# Mutating an antibody Fv against ferrous iron transport protein A

The target is ferrous iron transport protein A, a small bacterial protein involved in iron uptake. The binding site spans helices, strands and their connecting loops.

Target sequence: METRTLDQVKKGNFITIMHLPSGTIKVQLIRIGISEGDKVLCLERLPGGTIVIQKNRQEIAIGYDLARQIKFTAH

Starting Fv: VH: QITLKESGPTLVKPTQTLTLTCTFSGFGLTTKFVGVSWIRQPPGKALEWLASINGKDKKYNNPSLKSRLTVTKDTSKNQVVLTMTNMDPVDTATYYCARAENIVLSGYPFNVWGQGTLVTVSS VL: DIQMTQSPSSLSTSVGDRVTITCRASQGIDINLAWYQQKPGKAPKLLIYAAEILRSGVASRFSGSGSGTDFTFTISSLQPEDVATYFCQQGYNLPPTFGQGTKLEIK

Here is the predicted structure of the unmutated complex.
């Protein structure tokens, strides 16, 4: 069971967010609707490493430097 | 590799209109999450943001420059064009185009810049 | 417009020293702050965004902190290649605005 960071996610995969970086960043992510345990779809990978995810029909772009700090498991 | 490059005249006369082209590669300008901005820096002074356009053709202009600015894009050529009317010697600056992303927690940073082009406004 | 005020305006210090630069916003901007490095004749380089997120490929001696109105940029151990002007930028409101810069030199 290998944990991977979100910058490694593949387009079209359903995933579960397992770990967010602690502190202020985690608080701000929760404020915008991204929590540990969330099940999301990877919609796109943009040039430069940005990941676009979909949760409840909402599209959210996560930059590479933050994506590499978020852990997930694939379904 | 993401790159941007500014092109256009380096000398304009007062009252003339400046047209600058930003040619970029390594990304497309097609989503609401990616934009190209124009930012200038007068010699020895702070950077000033001018205008932005995103992949869904949403445009933003610095209100301090009123209606002097027009920004457009040509997605098929990977180009963004800035037009600035009624140039004055105080507009002498290095003009940059830069890529920005609308990402969570970003604060709209400019993550890749062109090399810049010096535009001198003089008679 | 949100004004960004940096301190100090210039700084001369020795290789290996800790460098601290501060940036204050004229109103609260949460964590919507970026730090740039600019060397003479070159475009700015983004080092840090969201107050503390270090961009990939940037040396770990660079760090940022703060929220609200008061922000700090730190170089833990100054290296010769760090001679540059450093400035902050808020992205909370349009227009995004930049600090006037801190010129960093080595004694």
């Amino acid at each position: 069971m290998e944990t991977r960071t979100l910058d490694q996610v593949k387009k079209g995969n359903f995933i579960t967010i397992m770990h967010l970086p602690s502190g202020t960043i985690k608080v701000q992510l929760i404020r915008i609707g991204i929590s540990e345990g969330d099940k999301v779809l990877c919609l796109e990978r943009l040039p430069g490493g940005t990941i676009v995810i979909q949760k409840n029909r909402q599209e959210i772009a996560i930059g590479y430097d933050l994506a590499r700090q978020i852990k997930f498991t694939a379904h | 590799q993401i790159t941007l490059k500014e092109s256009g005249p380096t000398l304009v006369k007062p009252t003339q209109t400046l047209t600058l082209t930003c040619t970029f590669s390594g990304f497309g300008l097609t989503t609401k999450f990616v934009g190209v901005s124009w930012i200038r820096q007068p010699p020895g002074k702070a950077l000033e943001w001018l205008a932005s356009i995103n992949g869904k053709d949403k445009k933003y202009n610095n209100p301090s420059l009123k209606s002097r600015l027009t920004v457009t894009k040509d997605t098929s050529k990977n180009q963004v064009v800035l037009t600035m009317t009624n140039m004055d010697p105080v507009d002498t600056a290095t003009y940059y185009c830069a890529r920005a992303e609308n990402i969570v927690l970003s604060g709209y940073p400019f993550n890749v810049w062109g090399q810049g082009t010096l535009v001198t406004v003089s008679s | 417009d949100i004004q960004m005020t940096q301190s100090p305006s210039s700084l001369s210090t020795s290789v290996g020293d800790r460098v601290t630069i501060t940036c204050r916003a004229s109103q609260g901007i949460d964590i919507n702050l970026a730090w740039y490095q600019q060397k003479p004749g070159k475009a700015p380089k983004l080092l840090i965004y969201a107050a503390e997120i270090l961009r990939s490929g940037v040396a770990s001696r660079f760090s940022g902190s703060g929220s609200g109105t008061d922000f700090t940029f730190t170089i833990s151990s100054l290296q010769p290649e760090d001679v540059a002007t450093y400035f902050c930028q808020q992205g909370y409101n349009l227009p995004p605005t930049f600090g006037q810069g801190t010129k960093l030199e080595i004694k």

All structures and binding outcomes here come from computed models of the complex, and none is measured. Numbering is sequential along each chain. HC and LC mark the antibody's heavy and light chains, and unprefixed residues belong to the target.

In the starting complex, CDR-H3 lies against the strand bearing A61 and I62 and reaches helical residues I25, Q28, L29 and I32. CDR-H1 meets P47 and the nearby strands, while the light chain sits against I25, Y64 and D65. Each candidate is made from the parent sequence, the best design up to that point.

## HC G26D

HC G26D, in CDR-H1, is predicted to be tolerated, and the parent sequence stays the same. Glycine and aspartate both only graze P47, so the added charge has little to interact with.

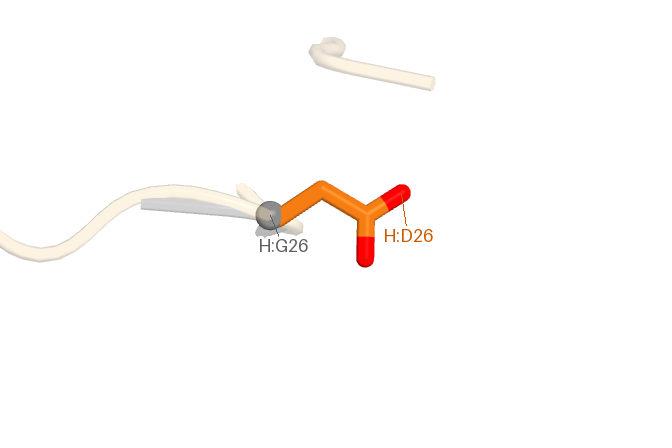
HC G26D, with the old side chain gray and the new orange; target residues, blue in close-ups, are too distant to appear here. Here and below, any dashes link polar atoms that lie close in one sampled model; some don't hold up in repeat predictions, and the text doesn't count them.

## LC Y49M

The framework mutation LC Y49M is a predicted gain and is carried forward. Tyrosine rests against D65 and hydrogen-bonds to it, whereas methionine only brushes it. A flexible side chain may fit here more easily than a rigid ring, even at the cost of a hydrogen bond.

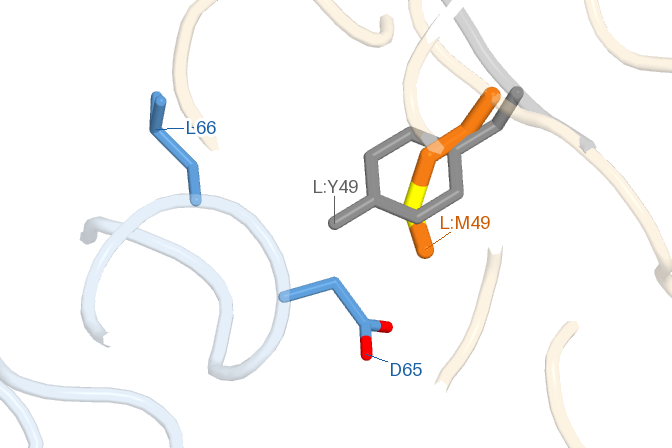
LC Y49M beside target D65 and L66.

## HC G35A/HC N102L/LC I31L

The calculation favors HC G35A/HC N102L/LC I31L, which becomes the parent sequence. In CDR-L1, isoleucine meets only Q28, while the differently branched leucine also reaches T24 and I25. Before and after, HC 35 makes no lasting target contact and HC 102 only skims A61. LC R55 loses contact with D65. Broader coverage of the helix could explain the gain, but no mutation is tested alone.

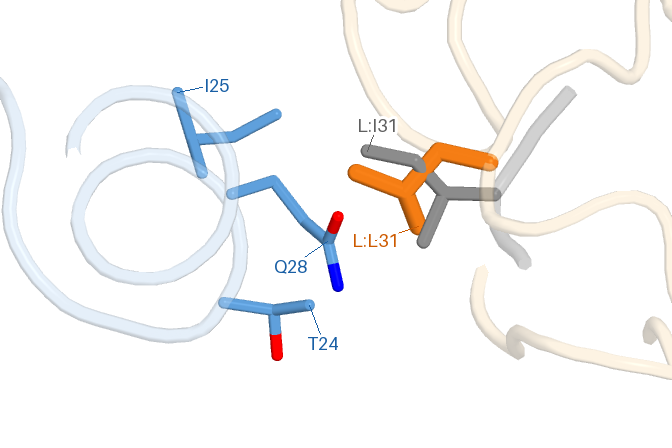
LC I31L with target T24, I25 and Q28.

## LC M49Y

The reversion LC M49Y is predicted to bind more weakly, so methionine stays. In this parent, methionine lies against D65. Tyrosine does too, and adds hydrogen bonds to its side chain and backbone. Methionine is thus preferred in both backgrounds, perhaps because those bonds do not repay the cost of stripping water from polar groups.

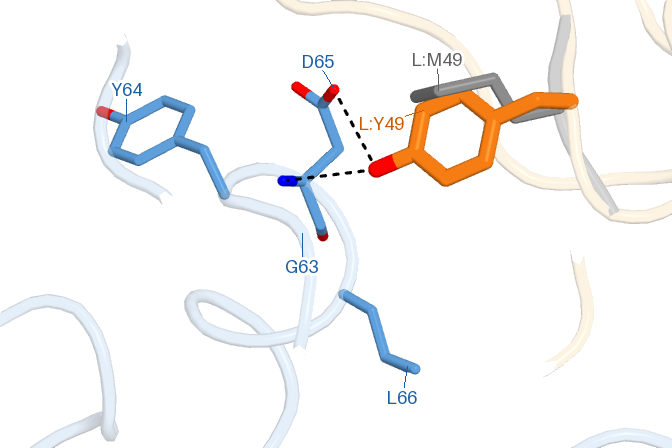
LC M49Y near target G63, Y64, D65 and L66.

## HC A35G/LC L31Y/LC M49Y

HC A35G/LC L31Y/LC M49Y is a large predicted loss and is dropped. LC Y31 keeps T24 and Q28 but misses I25, LC Y49 again hydrogen-bonds to D65, and HC 35 stays off the target. HC L105 also loses I25, LC I53 loses D65, and HC T31 loses L46. LC M49Y is already disfavored alone, and poorer coverage of the hydrophobic I25 may add to the cost.

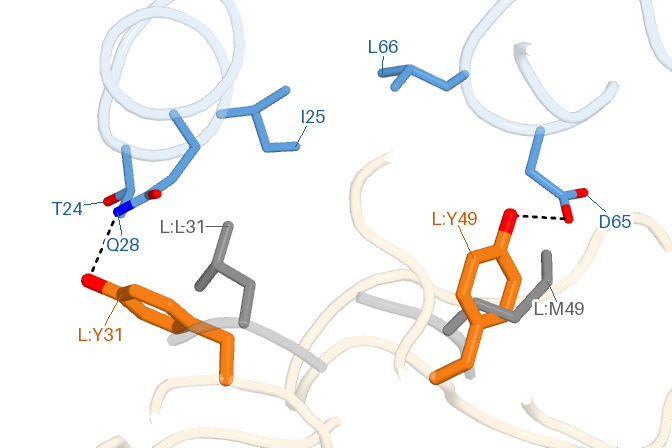
LC L31Y/LC M49Y with target T24, I25, Q28, D65 and L66.

## HC L102N/HC I103D/LC E52D

The calculation strongly disfavors HC L102N/HC I103D/LC E52D, and the parent stands. In CDR-H3, HC I103 covers A61 and G63; aspartate gives up A61 and hydrogen-bonds to the G63 backbone. HC N102 settles against A61, and LC D52 still meets I25. Other contacts shift, with HC V104 losing I62 and LC M49 losing D65. Charge on a nonpolar surface is a plausible cause, though this candidate cannot separate the mutations.

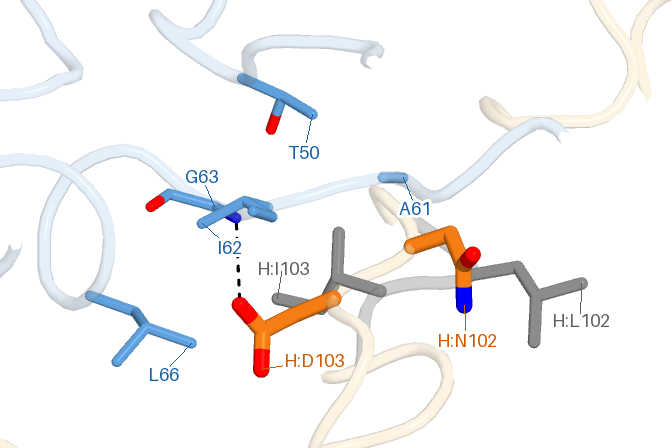
HC L102N/HC I103D among target T50, A61, I62, G63 and L66.

## LC I53F

With LC I53F, in CDR-L2, the antibody is much less likely to bind, by the model, so isoleucine is retained. Isoleucine touches I25, D65 and L66, and phenylalanine keeps only I25 and L66. Nearby, LC L31 loses Q28 and LC E52 loses I25. The ring is suitably hydrophobic but probably too bulky, pushing its neighbors off the helix.

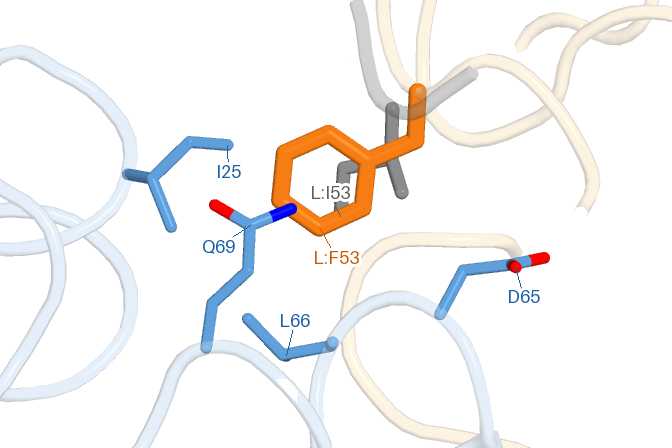
LC I53F with target I25, D65, L66 and Q69.

## HC G26W/LC L54N/LC S56Y

HC G26W/LC L54N/LC S56Y leaves predicted binding about the same and is not adopted. LC Y56 preserves serine's contact with Y64 and its backbone hydrogen bond to D65, and also reaches R68. HC 26 and LC 54 remain in glancing contact with P47 and D65, respectively. These positions seem to lie at the rim, where there is room to vary.

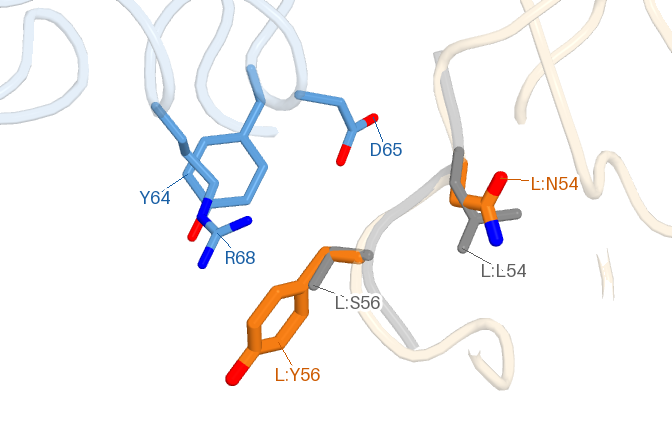
LC L54N/LC S56Y near target Y64, D65 and R68.

## HC I103D

On its own, HC I103D is predicted to be severely damaging and is discarded. Aspartate trades isoleucine's packing against A61 and G63 for a hydrogen bond to the G63 backbone, and HC V104 again loses I62. Neighboring CDR-H3 residues gain contacts with T50, A61 and L66, without rescuing the candidate. This mutation suffices for a large loss, probably because burying a carboxylate is costly.

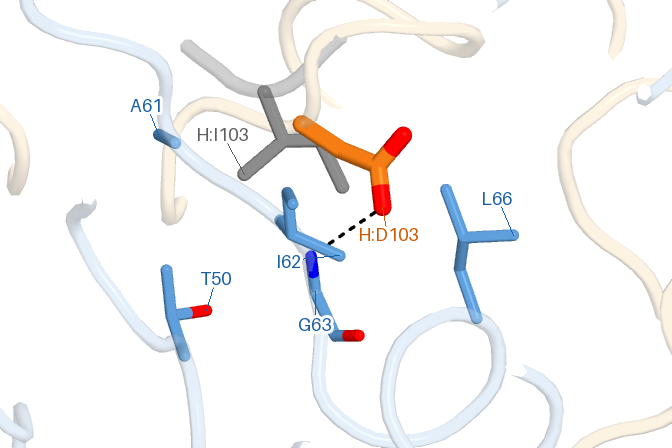
HC I103D among target T50, A61, I62, G63 and L66.

## HC T31A/HC L102Y/HC I103Q

HC T31A/HC L102Y/HC I103Q is predicted to bind more weakly and is set aside. HC 31 still meets L46 and HC 102 still skims A61, but glutamine at HC 103 loses A61 and keeps only G63. Gains elsewhere, including a salt bridge from HC K32 to E59, do not compensate. The result fits a nonpolar preference at HC 103, though the other mutations may contribute.

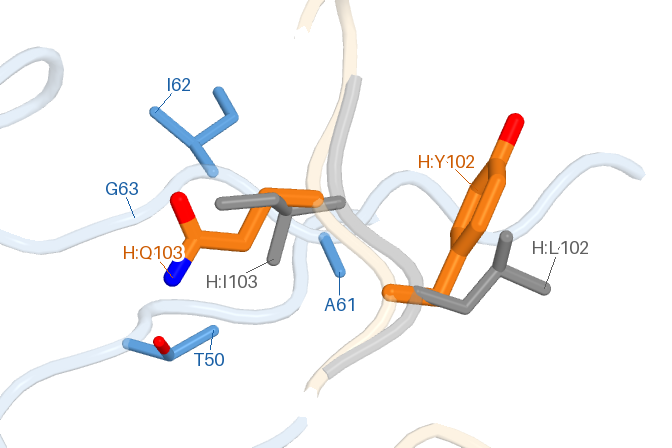
HC L102Y/HC I103Q with target T50, A61, I62 and G63.

## HC G26D

In the current parent, HC G26D is neutral by the calculation, and glycine stays. As before, either residue makes only marginal contact with P47.

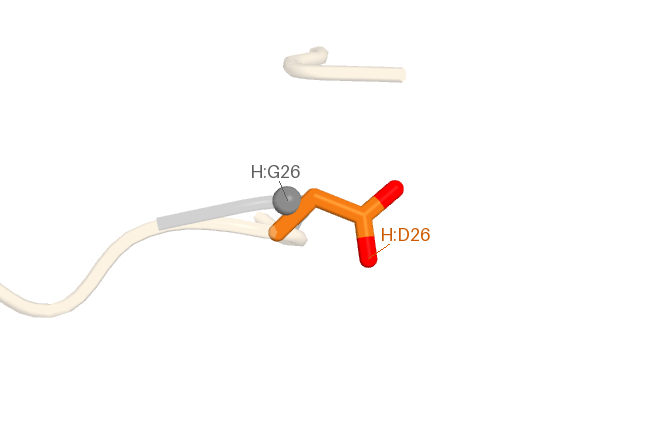
HC G26D, with no target residue near enough to draw.

## HC P109I

HC P109I is predicted to be advantageous and joins the parent sequence. Neither residue makes lasting contact with the target, so the contacts do not explain the gain. Replacing proline might relax the CDR-H3 backbone or improve packing within the antibody.

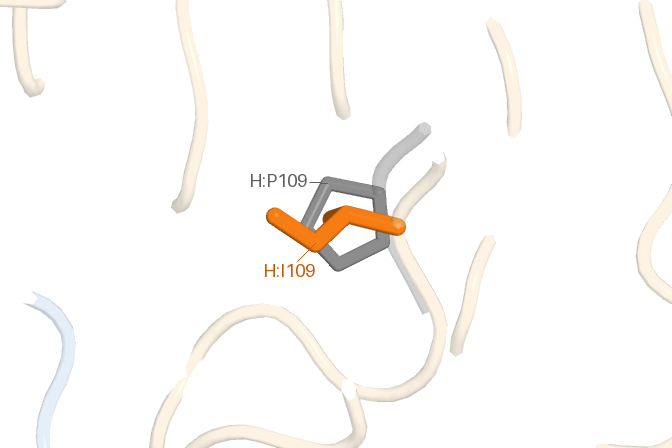
HC P109I, with no target residue in range.

## LC E52I

LC E52I brings no clear predicted change and is not kept. Both side chains lie against I25, and HC V104 gains packing with A61. Glutamate's methylene groups may already supply all the nonpolar surface this contact needs.

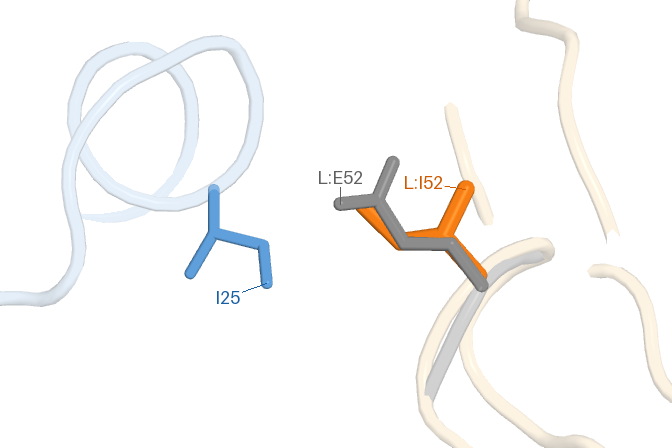
LC E52I beside target I25.

## HC L105D

A large predicted loss follows HC L105D, so leucine remains. Leucine nestles against I25, Q28 and L29 on the helix. Aspartate leaves them all, instead touching L66 and hydrogen-bonding to the G63 backbone, while LC E52 loses I25. This largely hydrophobic patch appears poorly suited to a short, charged side chain.

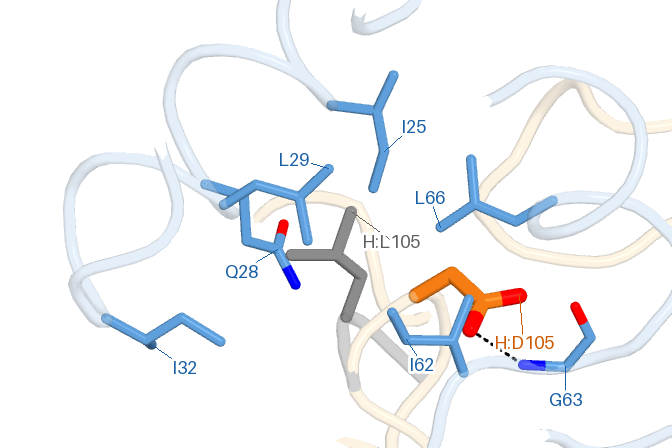
HC L105D among target I25, Q28, L29, G63 and L66.

## HC E101H

HC E101H, in CDR-H3, is disfavored by the calculation and goes no further. Histidine hydrogen-bonds to T50 as glutamate does, and also presses against it. HC V104 gains packing with A61, but HC F33 loses I60. The rigid ring may disturb how the heavy chain sits on the strands.

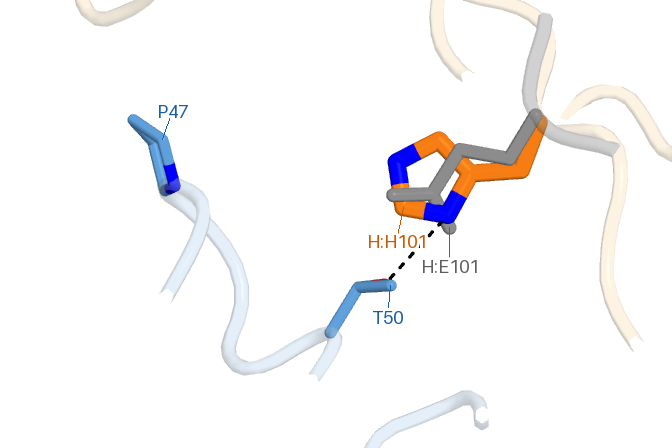
HC E101H near target P47 and T50.

## HC T31F

HC T31F, in CDR-H1, is predicted to be tolerated, leaving the parent unchanged. Phenylalanine keeps threonine's contact with L46 and extends to E44. An acidic side chain is a poor partner for a nonpolar ring, which may be why the extra reach adds little.

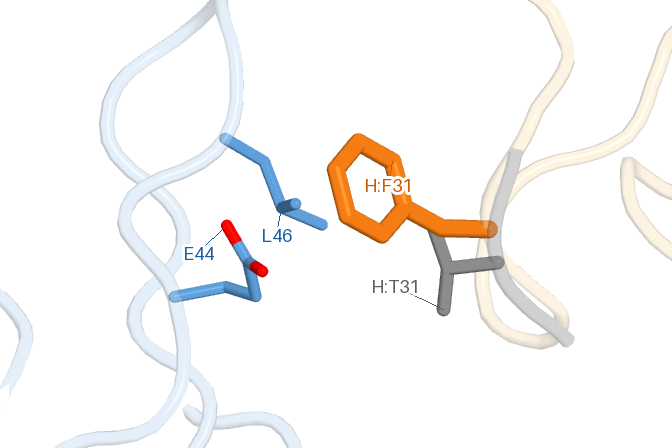
HC T31F with target E44 and L46.

## HC I103L

HC I103L is predicted to bind about as tightly as the parent, which is retained. Leucine covers A61 and G63 just as isoleucine does. Set beside aspartate and glutamine, this suggests that aliphatic character matters more here than exact branching.

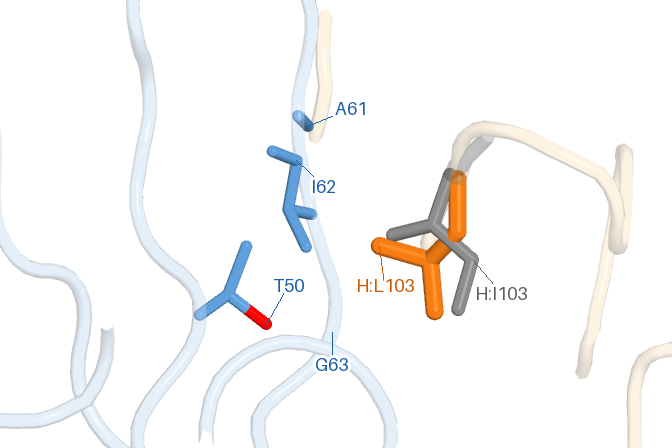
HC I103L beside target T50, A61, I62 and G63.

## HC E101L

The calculation is indifferent to HC E101L, and glutamate stays. Leucine gives up the hydrogen bond to T50 and scarcely reaches that residue. The bond therefore seems dispensable, and histidine's penalty more likely reflects its shape than the loss of negative charge.

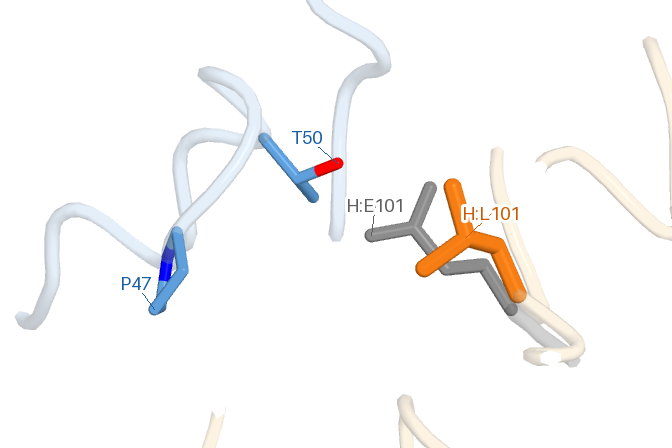
HC E101L near target P47 and T50.

## The final design

The best design carries HC G35A/HC N102L/HC P109I/LC I31L/LC Y49M. It is predicted to bind much more tightly than the starting Fv, and its interface is modeled with confidence.

Final sequence: VH: QITLKESGPTLVKPTQTLTLTCTFSGFGLTTKFVAVSWIRQPPGKALEWLASINGKDKKYNNPSLKSRLTVTKDTSKNQVVLTMTNMDPVDTATYYCARAELIVLSGYIFNVWGQGTLVTVSS VL: DIQMTQSPSSLSTSVGDRVTITCRASQGIDLNLAWYQQKPGKAPKLLIMAAEILRSGVASRFSGSGSGTDFTFTISSLQPEDVATYFCQQGYNLPPTFGQGTKLEIK

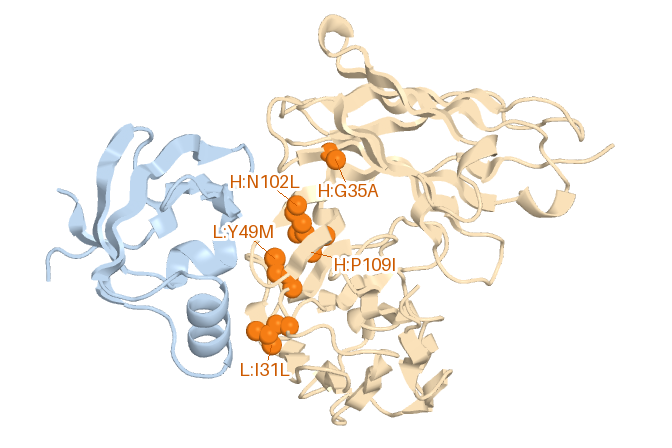
The final complex, with the target pale blue, the binder pale orange and side chains that differ from the start as orange spheres.

## What this target wants from a binder

The predictions favor an aliphatic center in CDR-H3: isoleucine or leucine at HC 103 over A61 and G63, and leucine at HC 105 against I25, Q28 and L29. Between them, HC V104 contacts I32, I60 and I62 and pairs its backbone with that of A61. Around this center, HC F33 lies on the strands, HC R99 hydrogen-bonds to the P47 backbone, and LC D30 forms a salt bridge with R31. These three and HC V104 are never varied, so their preferences are untested.

On the light chain, the calculation prefers moderately sized nonpolar residues: methionine at LC 49 beside D65 and isoleucine at LC 53 against I25 and L66. Leucine at LC 31 is favored as part of a set with HC A35 and HC L102. Away from the target, isoleucine is preferred to proline at HC 109. HC 26, HC 31 and LC 52 accept the single substitutions tried, and HC 101 takes glutamate or leucine.

The predictions argue against aspartate at HC 103 or HC 105, tyrosine at LC 49, phenylalanine at LC 53 and histidine at HC 101. At this site, they favor well-fitting nonpolar side chains over added hydrogen bonds.